Student: The starting design is a 69-residue minibinder against 5-formyltetrahydrofolate cyclo-ligase from an unclassified Hydrogenobaculum.

Target: MSKKELRSIFLKRRDMLSEEDVYKASLEIAKNLSQDKDFKRAKSVMAYIPIRKEVDPLVDMSIYEGKIVSVPKIVDNTLVPCLYKGPFVKSVYNTLEPEECQKTNIDLCLVPGVCFDKHLYRVGFGKGFYDRFLSANKNIFSIGICYDFQIVDSIEKDPFDVKLNKIISENYVIEGGNYQWKLLL

Starting binder: SRERLRRSIRRLEKIRLRAHFAFRALQRALFSSGSEAGGELFNRARKFHTAGFAFFRSLIERLERRLDR

Modelled complex:
Amino acid sequence: MSKKELRSIFLKRRDMLSEEDVYKASLEIAKNLSQDKDFKRAKSVMAYIPIRKEVDPLVDMSIYEGKIVSVPKIVDNTLVPCLYKGPFVKSVYNTLEPEECQKTNIDLCLVPGVCFDKHLYRVGFGKGFYDRFLSANKNIFSIGICYDFQIVDSIEKDPFDVKLNKIISENYVIEGGNYQWKLLL
Amino acid sequence: SRERLRRSIRRLEKIRLRAHFAFRALQRALFSSGSEAGGELFNRARKFHTAGFAFFRSLIERLERRLDR
Repeated sequence: MSKKELRSIFLKRRDMLSEEDVYKASLEIAKNLSQDKDFKRAKSVMAYIPIRKEVDPLVDMSIYEGKIVSVPKIVDNTLVPCLYKGPFVKSVYNTLEPEECQKTNIDLCLVPGVCFDKHLYRVGFGKGFYDRFLSANKNIFSIGICYDFQIVDSIEKDPFDVKLNKIISENYVIEGGNYQWKLLL
Repeated sequence: SRERLRRSIRRLEKIRLRAHFAFRALQRALFSSGSEAGGELFNRARKFHTAGFAFFRSLIERLERRLDR
């Protein structure tokens, strides 16, 4: 199945979620993040301002207590981590970003996507922003966050696709070594 | 009673849900175009919302611990 076909299928499924569905799943994922050793260790995290029924990594800001929180701004075809502070403007891609960027250094990046595989690859919106950012910043730990239904067995890989370090959903954690297990708490 | 305790937890969860959507509605209203005043209001509202959201979470967690006993 092509990335275009996967994008069509999973965007349609995601659009079927109610706002309450998104909220409840986002809270469960926030709980899983707060318990994750790599997330707990991080001092400076880039989240994202969600659009179009994406998992909301900012649903419960208390999980970021003691951490610097950034969101991406699109500059010259790449992402720049900017302190999570208003005022905000819309990018040409309808994402919200800080109007003036107070640049930060981050040690962990939360990565959105349309679907993810058990080999730690994802399908995004096709612009490659996160792949370019992560490729240029290999020391940053990357966690894909998604709904359970967005996890597939395998995605067709392009040469410039970047492997994530970890994926966290409502009920699954997938990390290096291709292990999959449920969080039963 | 355990039933009353479960009902109280559900009620507090509904308060958090409504607070979340109220905050998101405010966020959308303030994001429409870049405004210095809108940015300052968002930053203050976010801090207030974060504190309130965490407070209700801690109340829910306390009640859940009682339910488990």

How does it sit?

Tutor: Two helices meet the target. On the first, L17, H20 and F21 cover the target's E19, E20 and Y23, R24 pairs with target D56, and F31 touches target F88 and L96. On the second, F42, N43 and R46 engage the target's Y84 to F88 stretch, T50 meets target M61, F53 rests against target Y23, L27 and D60, and R57 bonds with target D60 and S62. This is our first baseline. Every structure and outcome here is computed, not measured.

Student: Does T50I+F53Y+R57I damage binding?

Tutor: It does; predicted binding suffers greatly. No reliable pose emerges. Isoleucine cannot reproduce R57's salt bridge to target D60 or hydrogen bond to target S62, which may contribute.

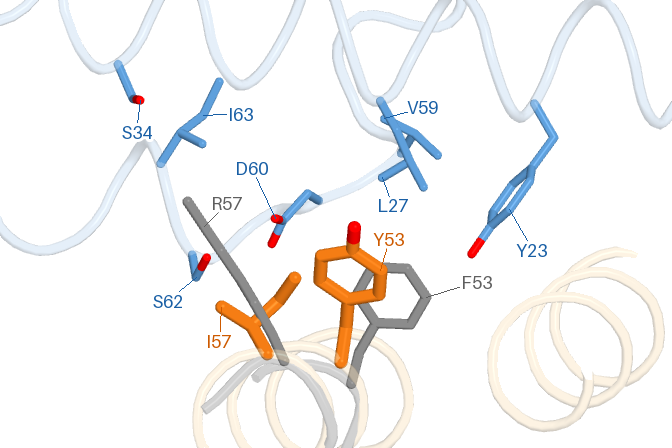
F53Y and R57I overlaid on the baseline pose near target Y23, D60 and S62, with old side chains gray, new ones orange and target residues blue. Dashes in these pictures mark polar contacts in a single prediction; the description keeps to bonds found in a majority of the models.

Student: Suppose R16H+F31M+G34H+F53P were introduced. What would happen?

Tutor: Binding is predicted to weaken. H34 gains a hydrogen bond to the backbone of target F88, but the pose shifts, position 53 loses target Y23, and T50 leaves target M61. Proline may distort the second helix.

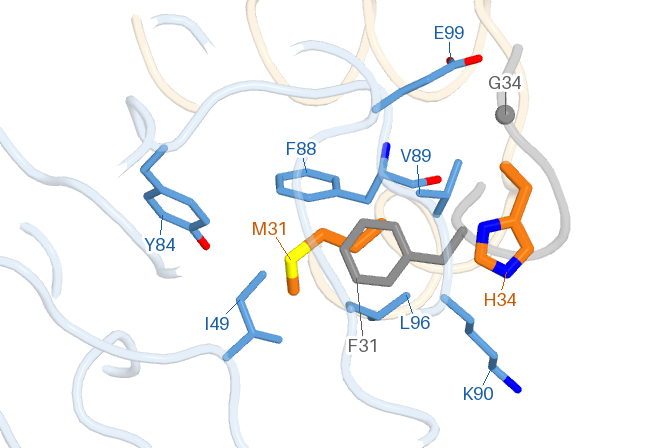
F31M and G34H beside target I49, F88, V89 and L96.

Student: Is the effect of S35L+G39Q+N43S+T50K on affinity positive, negative or null?

Tutor: Strongly negative in the prediction, with no dependable placement. Serine may be too short for N43's hydrogen bond to the backbone of target G86, and K50 would bring charge beside the target's hydrophobic M61.

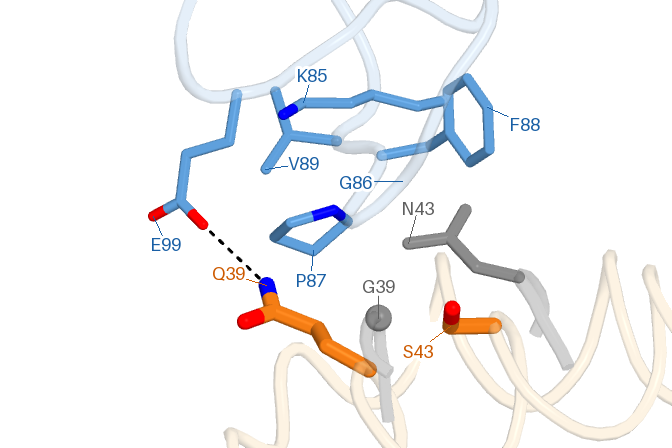
G39Q and N43S near target K85, G86 and P87.

Student: Is binding diminished in the L17Y+F21P+Q27R candidate?

Tutor: Yes, predicted binding is much diminished, and the pose is uncertain. Proline removes the ring that lies against target E19 and, lacking a backbone hydrogen-bond donor, may disrupt the first helix.

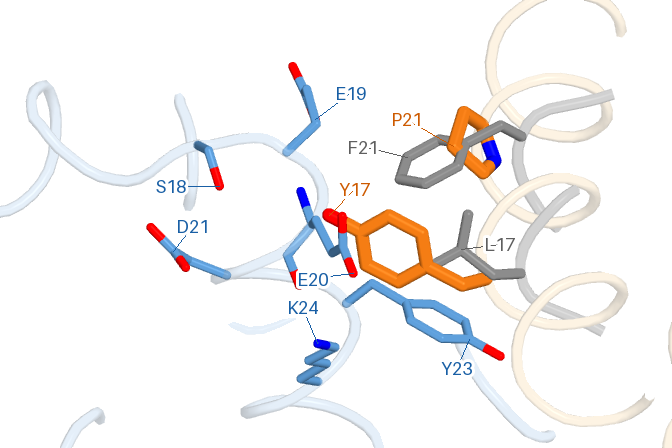
L17Y and F21P overlaid on the baseline pose near target E19, E20 and Y23.

Student: Does G34P+N43D+R46L+R57K damage binding?

Tutor: It doesn't; predicted binding improves, and this becomes the baseline. Where G34 only grazes the target, P34 rests on target V89 and may stiffen the binder's loop. D43 keeps its contacts with target K85 and G86, placing negative charge near that lysine. L46 still touches target Y84 but loses the backbone hydrogen bond, while K57 retains both bonds to target D60 and S62. No single mutation can take the credit.

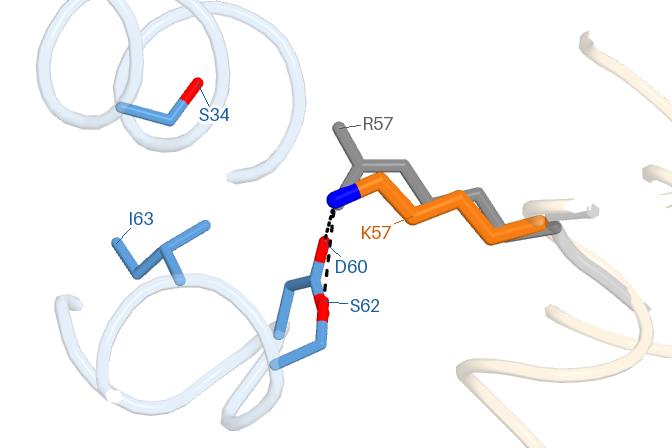
R57K beside target D60 and S62.

Student: Suppose L17F+F21L+D43A+T50P were introduced. How would binding respond?

Tutor: It is predicted to weaken sharply. F17 adds contact with target E19, but A43 lets go of target K85 and G86, and P50 may strain its helix. Despite gains elsewhere, binder F31, P34 and F42 lose target F88, V89 and Y84, respectively.

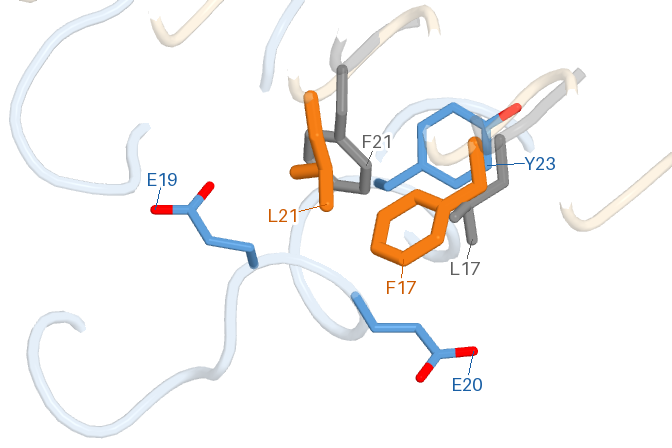
L17F and F21L beside target E19, E20 and Y23.

Student: Is the effect of F31I+F42W+D43A+F53K positive, negative or null?

Tutor: Very negative for predicted affinity. Without a trustworthy pose, causes are guesses: K53 puts charge where a ring meets target Y23 and L27, and I31 and W42 reshape the surface facing target F88.

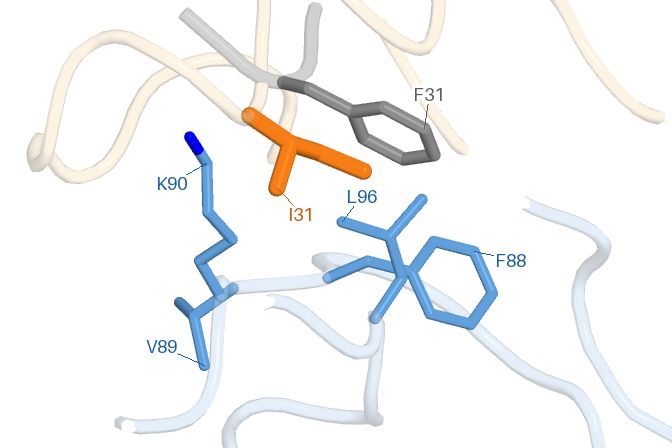
F31I near target F88 and L96.

Student: Is binding diminished with Q27Y+F42T+D43V+F53M?

Tutor: Yes, severely, by prediction. The candidate has no convincing placement. It gives up two aromatic rings and the polar side chain beside target G86, plausibly loosening much of the second helix.

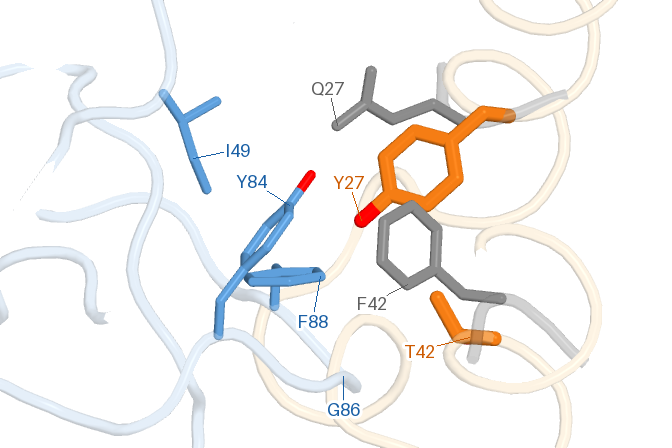
Q27Y and F42T overlaid on the baseline pose near target I49, Y84 and F88.

Student: Does R24G+G39A+L46Y+K57L harm binding?

Tutor: It does; computed binding suffers badly, and no clear pose forms. The positive partners of target D56 and D60 both disappear, suggesting that these acidic residues need complementary charge.

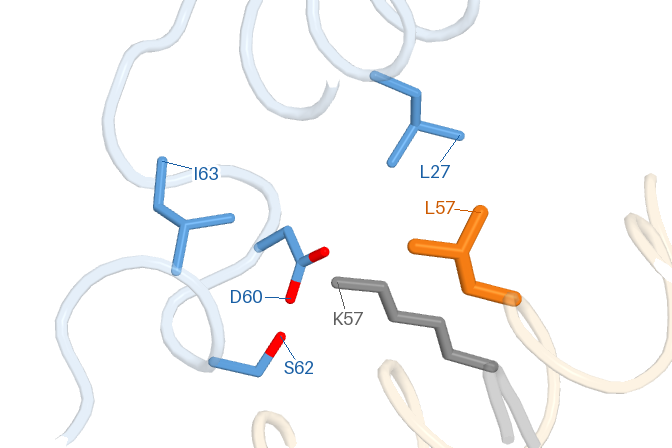
K57L near target L27, D60 and S62.

Student: Suppose the binder carried E13Q+L17Q+R24Y+K57R. What then?

Tutor: Predicted binding would be far weaker. R57 keeps the bonds K57 makes, and position 13 still has no stable contact. Likelier causes are Y24 losing the salt bridge to target D56 and Q17 losing a backbone hydrogen bond to target Y23.

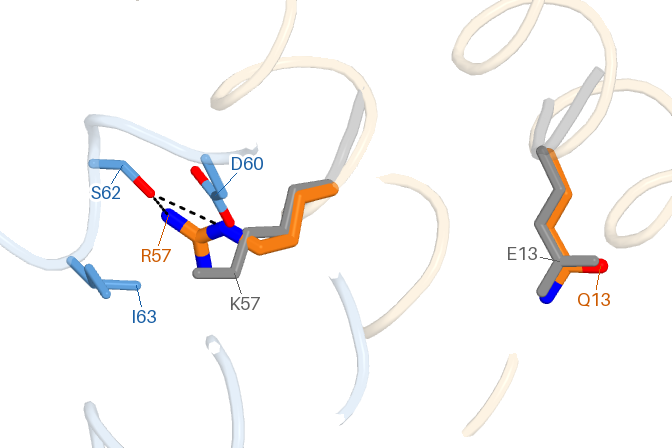
K57R and E13Q, with target D60, S62 and I63.

Student: Is S35M+F53T+A54L+K57M positive, negative or null for affinity?

Tutor: Markedly negative, as modelled, with the placement unresolved. Threonine probably cannot span target Y23 and L27 as F53 does, and uncharged M57 cannot form a salt bridge with target D60.

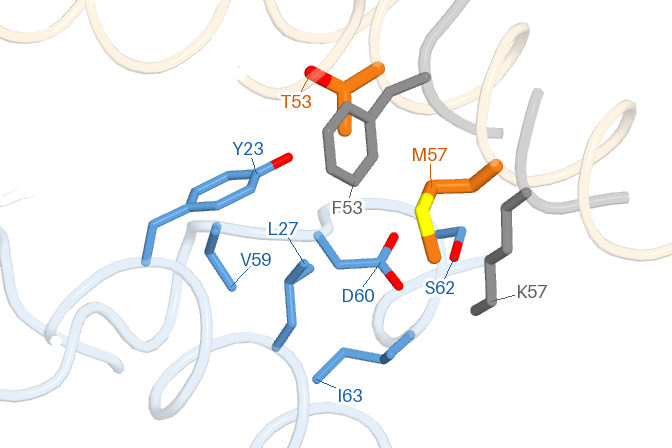
F53T and K57M near target Y23, L27, D60 and S62.

Student: Is binding diminished in the L17H+F42Y+F53M candidate?

Tutor: Yes, the predicted loss is large. No pose is reliable enough to explain it. H17 and M53 both alter the packing around target Y23, while Y42 adds a hydroxyl that may fit poorly beside target Y84 and F88.

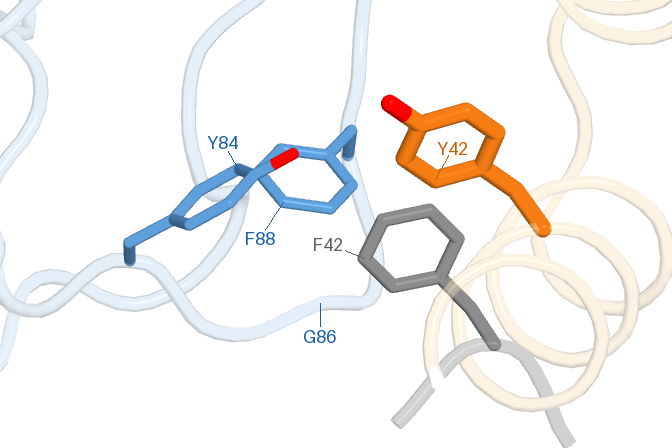
F42Y beside target Y84, G86 and F88.

Student: Does H20L+F42I+L46W+F53L damage binding?

Tutor: It does; predicted binding falls steeply, leaving the pose in doubt. All the replacements are hydrophobic, so shape may be the issue: three rings are removed, and a bulky tryptophan could crowd target Y84.

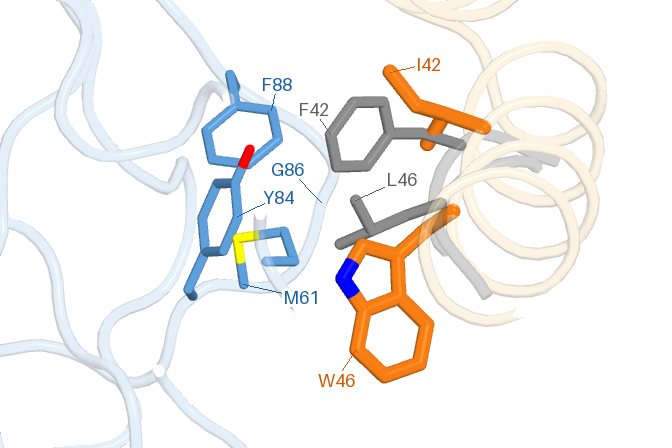
L46W and F42I overlaid on the baseline pose near target M61, Y84 and F88.

Student: Suppose E13Y+R16Q+P34A were introduced. What would binding do?

Tutor: It is expected to weaken greatly. Positions 13 and 16 make little or no contact before or after, whereas A34 loses proline's contact with target V89. That hints at a role for the loop, though the contacts hardly explain so large a drop.

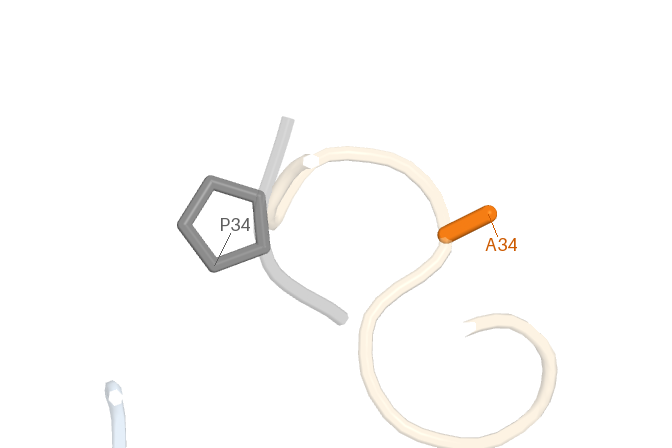
P34A, with the baseline binder overlaid on the candidate's pose.

Student: Is the effect of L17A+H20Y+R24K positive, negative or null?

Tutor: Positive for predicted affinity, making this the baseline. Like H20, Y20 lies against target Y23, but it also reaches target V59 and D56 and hydrogen bonds to the latter. K24 preserves the salt bridge to that same aspartate. A17 gives up target E20 and the hydrogen bond to target Y23, yet still touches that tyrosine, as binder F21 now does. Y20's longer reach is a plausible cause, though it is never tested alone.

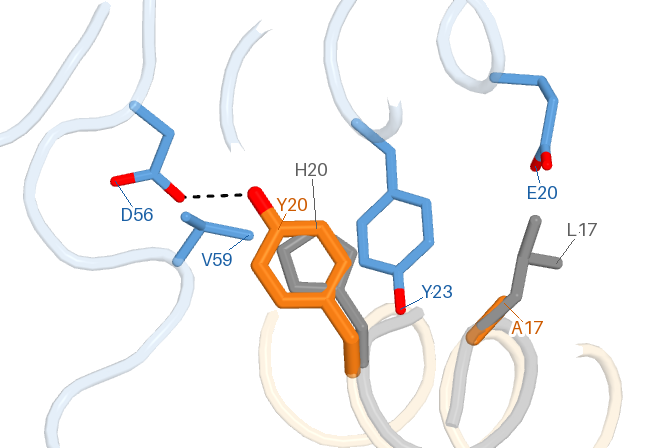
H20Y and L17A beside target E20, Y23, D56 and V59.

Student: Is binding diminished with F31A+S32A+S58R+L59Q?

Tutor: No; predicted binding is enhanced, and these mutations join the baseline. A31 still touches target F88 and L96, and binder Q27 gains contact with target L96, perhaps because removing the ring makes room. Positions 32, 58 and 59 make no lasting contact before or after, so any contribution from them is probably indirect.

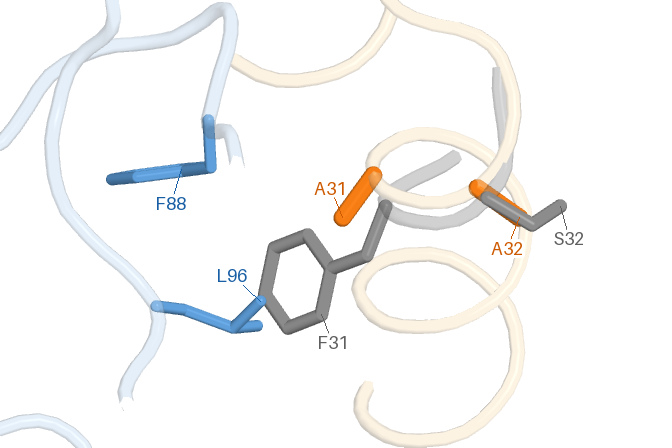
F31A and S32A near target F88 and L96.

Student: Which design is best overall?

Tutor: This last candidate, predicted to bind far better than the start. It combines G34P+N43D+R46L+R57K, L17A+H20Y+R24K and F31A+S32A+S58R+L59Q.

Final binder: SRERLRRSIRRLEKIRARAYFAFKALQRALAASPSEAGGELFDRALKFHTAGFAFFKRQIERLERRLDR

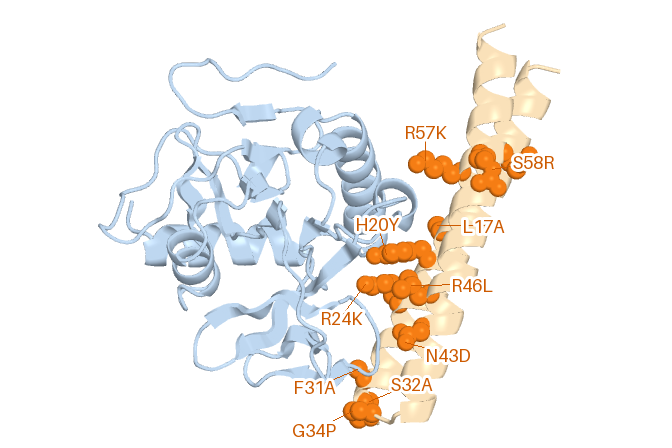
The final complex, with the target pale blue, the binder pale orange and side chains that differ from the start as orange spheres.

Student: What does this target want from a binder?

Tutor: The predictions favor aromatic rings at binder positions 20, 21 and 53 around target Y23, with Y20 also hydrogen bonding to target D56. They favor positive side chains at binder 24 and 57, opposite target D56 and D60, and small, neutral T50 against target M61.

Along the target's Y84 to V89 stretch, they favor binder F42 and L46 for hydrophobic packing, polar D43 for a hydrogen bond to the backbone, and P34 in the loop. Bulk is not needed everywhere: alanine serves at binder 17 and 31, with Q27 touching target L96 and hydrogen bonding to target Y84.

They disfavor candidates that replace binder F42, T50 or F53, remove either salt bridge, make position 43 nonpolar, or put proline inside a helix. Since the mutations always come in groups, each preference remains an inference.